The target was a lipoprotein from Sphingomonadaceae, or possibly one domain of it. The site consisted mostly of loops, with a small contribution from strands, and offered exposed hydrophobic side chains next to several charged ones.

Target sequence: MRRLMILALMLVSCSPGGRFDATEWKNADFTGRARANMLPDFLQRHRLKGMARAEVVNFLGEPTATDKWDGADMVYVLGNDGTYFPIDNEWLLIDLDQHNRVVSFKQVKD

Starting minibinder, 69 residues: DDEEEEKILQFIVYYLIMKEYGPFLNSQDILRLKELVKKEAKKVRKELPNDFEEQKNETKRRVLIKLFQ

Modelled complex:
Amino acid sequence: MRRLMILALMLVSCSPGGRFDATEWKNADFTGRARANMLPDFLQRHRLKGMARAEVVNFLGEPTATDKWDGADMVYVLGNDGTYFPIDNEWLLIDLDQHNRVVSFKQVKD
Amino acid sequence: DDEEEEKILQFIVYYLIMKEYGPFLNSQDILRLKELVKKEAKKVRKELPNDFEEQKNETKRRVLIKLFQ
């Protein structure tokens, strides 16, 4: 039932970014968009909001080491922003609550 | 316009460095390269206005020095 519904709805209008794979995510080359393309599948398969920090690390690896987003609790670079001159990046920003669980997240571009 | 010309400069310098040094750069190096290119291009355009070839050469020079510090 769920498989048939997904297949029927997605074959016509979807360009799925690919199946999430933690190894591919952790090994991603940031000159491309591998993480950005996998993220929709990850979010479809897992409820990120409410997830413990340790579990996020199990799936997505350590946050990207950067000073760019000091206000966010966990930051993951997703790759280039997909524009014509793609030097800027796209990012997943995660905020944690006082119990180290994801309270919110957003995708932003530079 | 000026914003688009700055982006073109950034991308050309990034492309030239990736062409020559890309095989030797890890993911953190590439992130740092992108940030260096953006910062140095902005500075160089102010210092060498209206000379794109000089902007390109000087931006590349500064970025390479800082990338490999």

Every structure and outcome here came from computation, and none was measured in an experiment.

At the start, the binder's first helix lay against the target loop running from Phe85 to Asp88. Its second helix reached from target Phe30 and Thr31, past Val77 and Ile87, to Lys68, Asp88 and Asp110. Each step was made on the parent sequence, meaning the best design up to that point, and was judged against it.

Step 1 changed binder Gln28 to Met and Leu31 to Ala, and the predicted effect was negative. Gln28 had hydrogen-bonded to the backbone of target Ala65, while Leu31 had rested against target Phe30 and Val77. Methionine lacks glutamine's amide and alanine has little of leucine's reach, so either loss could have mattered. The variant could not be placed reliably on the target, leaving its contacts unknown.

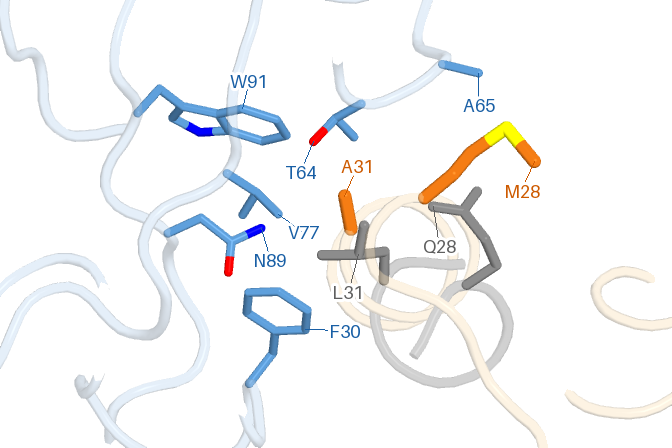
Binder Leu31 to Ala and Gln28 to Met, with old side chains in gray, new ones in orange, and target residues including Phe30, Ala65 and Val77 in blue. The close-ups each come from a single predicted structure, whose polar contacts are dashed; a bond that most other predictions lack is treated as absent in the text.

In step 2, binder Leu31 to Phe with Glu35 to Lys scored below the parent sequence. Glu35 had sat near target Asp110, so reversing its charge looked reasonable, but no trustworthy arrangement of the complex emerged. A rigid ring may have fitted poorly where leucine met target Phe30 and Val77, although the two substitutions could not be separated.

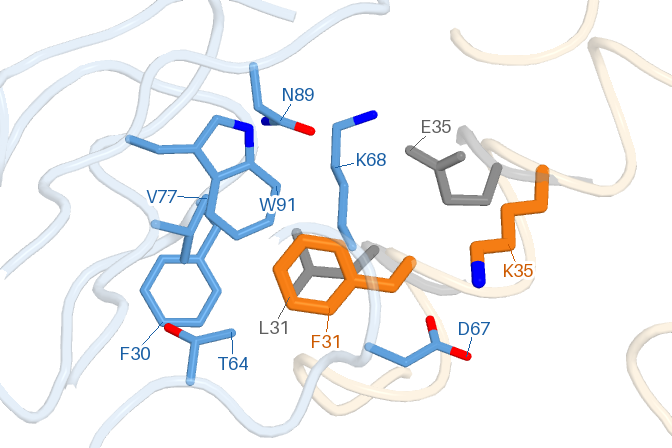
Binder Leu31 to Phe and Glu35 to Lys, with target Phe30, Asp67, Lys68 and Val77.

Step 3 paired binder Ile8 to Met with Tyr14 to Phe and was predicted to be helpful. Both first-helix positions kept their partners, Met8 against target Phe85 and Phe14 against target Ile87, and binder Lys7 now also leaned on Phe85. A flexible methionine and a ring without its hydroxyl may have settled more comfortably on this hydrophobic loop. Neither could be credited alone, and both were carried forward.

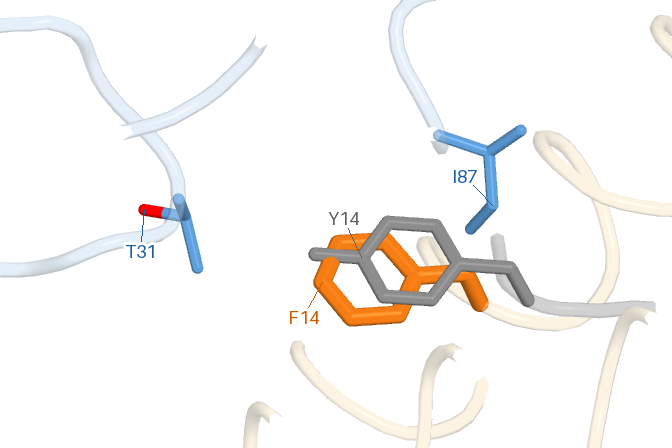
Binder Tyr14 to Phe beside target Thr31 and Ile87.

Binder Leu31 to Phe and Glu35 to Gln, in step 4, had a strongly negative predicted effect. In the parent sequence, Leu31 touched target Phe30 and Glu35 still lay near target Asp110; the variant's position was too uncertain to interpret. Phenylalanine at binder position 31 had now fared poorly with two different companions, which cast suspicion on the ring, though both variants had also given up Glu35.

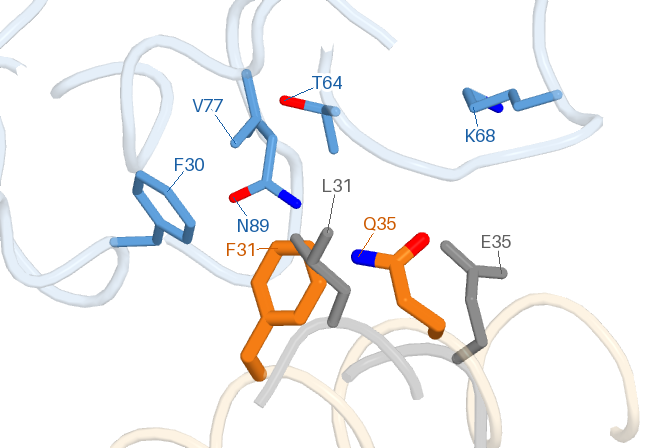
Binder Leu31 to Phe and Glu35 to Gln near target Phe30, Lys68 and Val77.

Step 5 introduced binder Glu53 to Val and Leu67 to Ile, and the result scored above the parent sequence. Both positions were in the third helix, and neither made a consistent contact with the target before or after. The contacts therefore did not explain the gain, though an effect on the binder's own fold was possible. Both substitutions were kept.

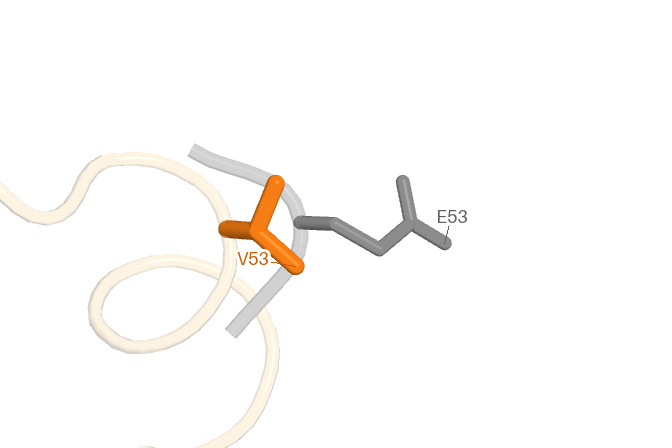
Binder Glu53 to Val, with no target residue close enough to be drawn.

With binder Lys7 to Tyr and Ser27 to Phe, the step 6 design was expected to be a much weaker binder. Lys7 had formed a salt bridge with target Asp88, and the small Ser27 had sat against target Phe30. Tyrosine cannot supply that positive charge, and phenylalanine needs far more room than serine. Either might have been responsible, and there was no dependable model of the complex to consult.

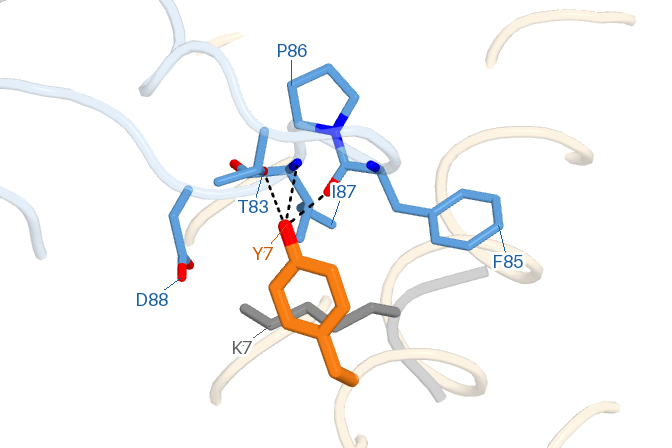
Binder Lys7 to Tyr beside target Phe85, Pro86, Ile87 and Asp88.

Step 7 made a single substitution, binder Ile30 to Val, which was predicted to be harmful. Isoleucine had packed against target Thr31 from the second helix, whereas valine only grazed it. The two differ by just one carbon, so the extra reach probably mattered here.

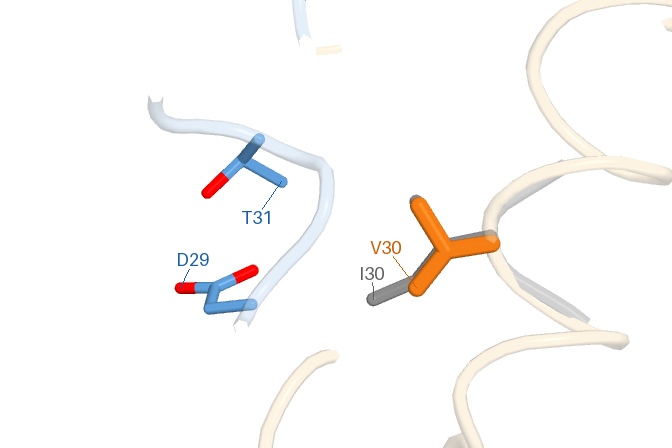
Binder Ile30 to Val near target Asp29 and Thr31.

In step 8, binder Ser27 to Asn scored far above the parent sequence. Asparagine kept the contact with target Phe30 and added hydrogen bonds to the backbone of target Ala28 and Phe30. Binder Ile30, a turn along the second helix, also gained contact with Phe30. The amide apparently had the length and geometry to engage backbone groups that serine had not, which may have steadied the helix against this loop. Asn27 joined the parent sequence.

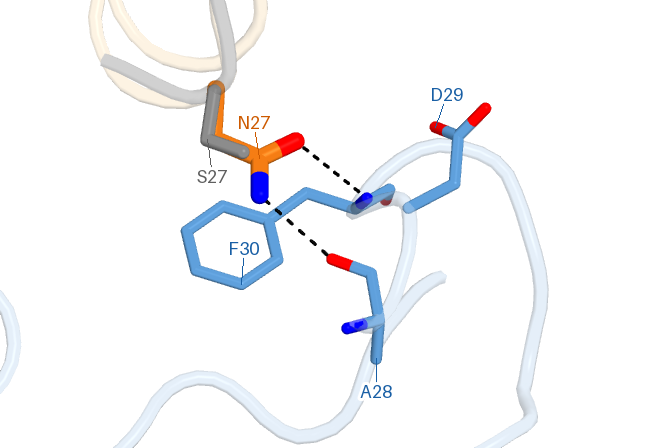
Binder Ser27 to Asn with target Ala28, Asp29 and Phe30.

Step 9, binder Ile30 to Thr with Lys38 to Arg, was predicted to be harmless but no real improvement. Thr30 still touched target Thr31 but no longer Phe30, and binder Lys34 lost its hydrogen bond to the Phe30 backbone. Arg38 gave up packing against target Ile87, kept the salt bridge to Asp88 and added one to Asp110, while remaining near the like-charged Lys68. Gains and losses may have cancelled, and the parent sequence stayed as it was.

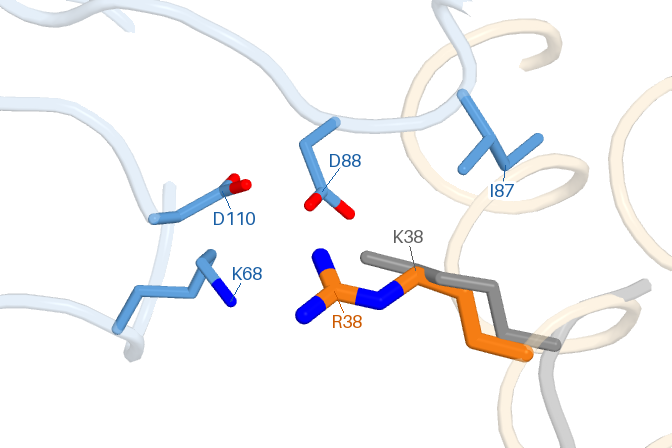
Binder Lys38 to Arg among target Lys68, Ile87, Asp88 and Asp110.

For step 10, binder Asn27 to His and Ile30 to Tyr, the predicted effect was strongly negative. His27 lay against target Phe30 without asparagine's backbone hydrogen bonds. Tyr30 kept the contacts with target Phe30 and Thr31 and made its own hydrogen bond to the Phe30 backbone, while binder Lys34 lost its bond there. The new bond seemed a poor exchange for the original network.

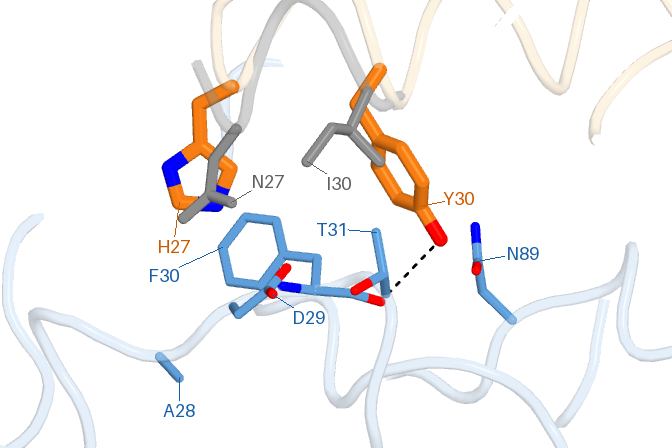
Binder Asn27 to His and Ile30 to Tyr beside target Ala28, Phe30 and Thr31.

Step 11 changed binder Leu31 to Glu and Lys34 to Ser, giving what was expected to be a far weaker binder. Leu31 had covered target Phe30 and Val77, an unfavorable setting for a carboxylate. Lys34 had linked separate parts of the target, hydrogen-bonding to Asn89 and the Phe30 backbone while lying along Ile87. Serine was probably too short to do the same, although the variant could not be positioned with any certainty.

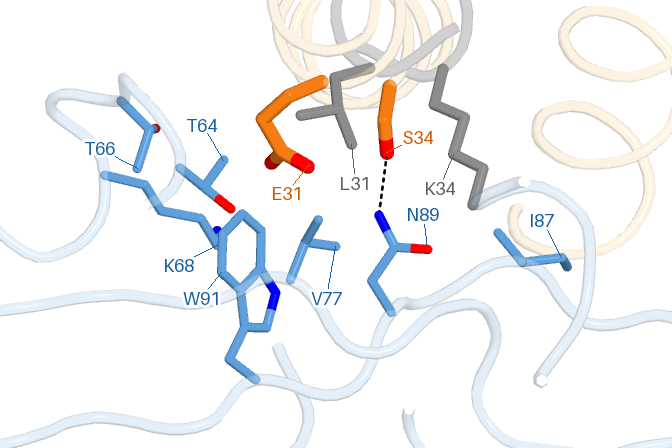
Binder Leu31 to Glu and Lys34 to Ser, with target Val77, Ile87 and Asn89.

Binder Phe14 to Asn, alone in step 12, scored far below the parent sequence. The ring had spanned target Thr31 and Ile87, touching two different loops, and without it the prediction found no convincing placement. Since tyrosine and phenylalanine had both packed here, the likely requirement was a broad nonpolar surface, which a small amide could not provide.

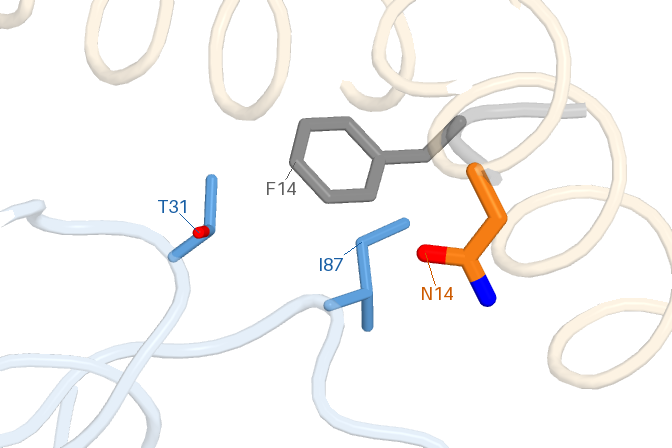
Binder Phe14 to Asn with target Thr31 and Ile87.

Step 13 combined binder Leu31 to Val with Lys38 to Asn and was predicted to be very harmful. Val31 kept target Phe30 and Val77 and added Thr64, but Asn38 held no lasting contact, forfeiting the packing against target Ile87 and the salt bridge to Asp88. Binder Gln28 picked up a contact with target Ala65, and binder Glu35 hydrogen-bonded to target Thr66 while approaching the like-charged Asp67. Meanwhile, binder Ile30 lost its packing against target Phe30, and binder Lys34 its hydrogen bond there. Together these changes suggested that the second helix had shifted to a less favorable position.

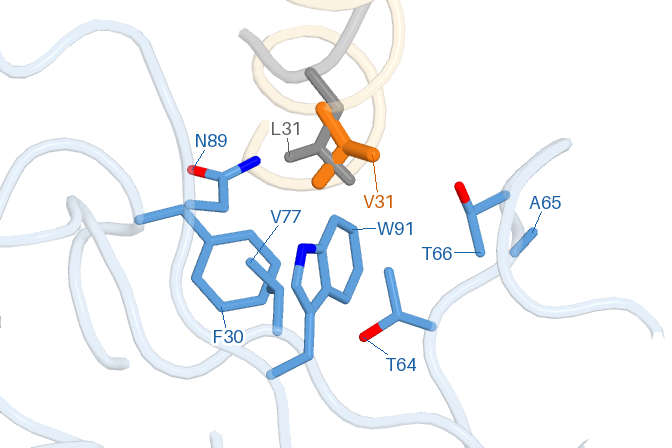
Binder Leu31 to Val among target Phe30, Thr64 and Val77.

In step 14, binder Phe11 to Trp and Ile67 to Leu scored about level with the parent sequence. Tryptophan lay against target Phe85 and Pro86 just as phenylalanine had, so there appeared to be room for a larger ring. Binder position 67, restored to its original leucine, still had no persistent partner on the target. Neither substitution was retained.

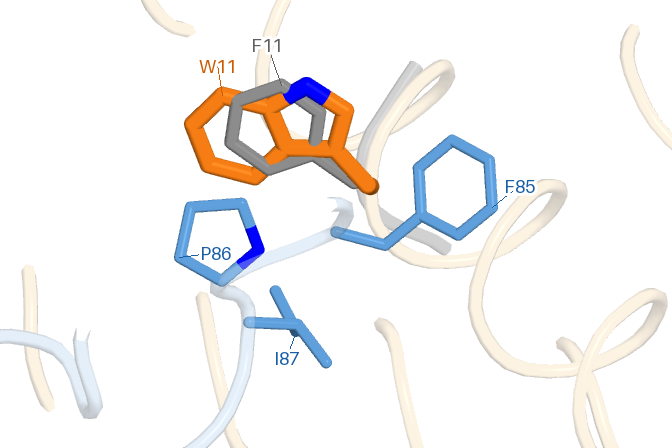
Binder Phe11 to Trp beside target Phe85, Pro86 and Ile87.

Binder Phe11 to Val and Asn27 to Phe made up step 15, and their predicted effect was large and negative. Val11 reached target Phe85 but not Pro86, and Phe27 touched target Asp29 and Phe30 without the backbone hydrogen bonds. Along the first helix, binder Glu4 and Met8 lost target Phe85, and binder Gln10 lost target Ile87. New contacts from binder Lys34, Glu35 and Val37, to target Pro86, Lys68 and Ile87 respectively, did not compensate. Both a loosened first helix and the missing amide plausibly contributed.

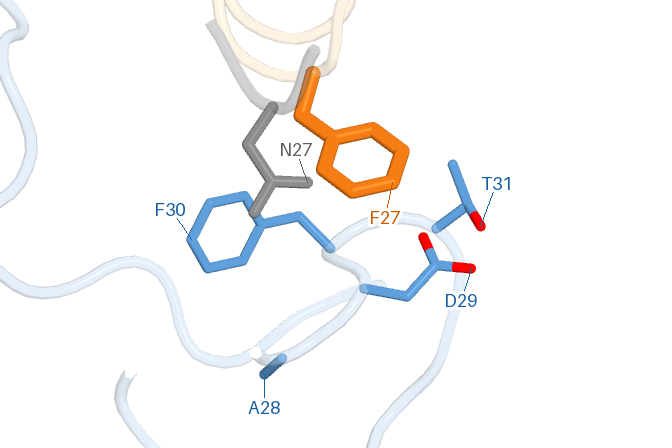
Binder Asn27 to Phe near target Ala28, Asp29, Phe30 and Thr31.

Step 16 changed binder Met8 to Phe and Lys38 to Leu, and the design was expected to bind much more weakly. Met8 had rested on target Phe85, and Lys38 had paired with target Asp88 while touching Ile87. No reliable complex was obtained for the variant. Loss of the positive charge would fit the results with asparagine and arginine at position 38, but the bulkier ring at position 8 could also have been to blame.

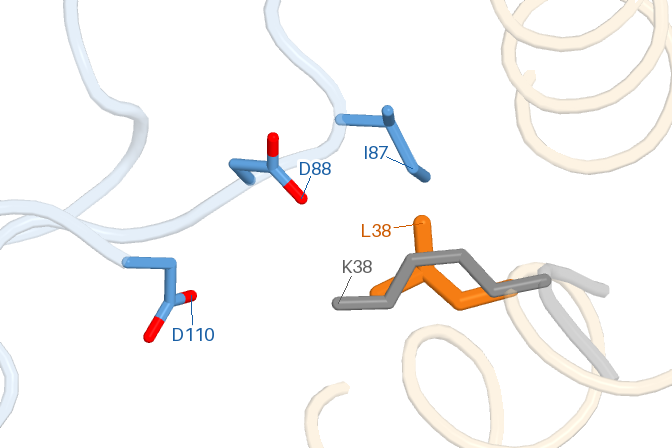
Binder Lys38 to Leu with target Ile87, Asp88 and Asp110.

The best design overall was the parent sequence established in step 8, carrying Ile8 to Met, Tyr14 to Phe, Ser27 to Asn, Glu53 to Val and Leu67 to Ile. It scored far above the starting design, and its interface was predicted with confidence.

Final sequence: DDEEEEKMLQFIVFYLIMKEYGPFLNNQDILRLKELVKKEAKKVRKELPNDFVEQKNETKRRVLIKIFQ

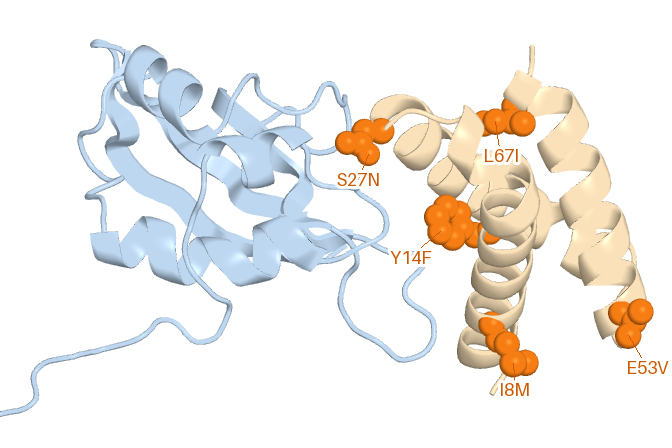
The whole final complex, with the target in pale blue, the binder in pale orange, and side chains that differ from the start as orange spheres.

Taken together, the predictions favored a binder that covered target Phe30 and the Phe85 to Ile87 loop with nonpolar side chains and secured them with specific polar contacts. On the binder's first helix, that meant aromatic rings at positions 11 and 14, with Met8 alongside and Lys7 paired with target Asp88. On the second, the clearest preference was Asn27, hydrogen-bonded to the target backbone. Around it, the predictions favored the reach of isoleucine at position 30, leucine at 31, a long hydrogen-bonding lysine at 34, and a positive side chain at 38, where arginine appeared tolerable.

The predictions argued most directly against a small polar residue at binder position 14 and against trimming Ile30 to valine. They also disfavored rings at position 27, the replacements tried for Leu31, a small residue at 11, and loss of the positive charge at 7, 34 or 38, though these lessons came from paired substitutions and were less certain.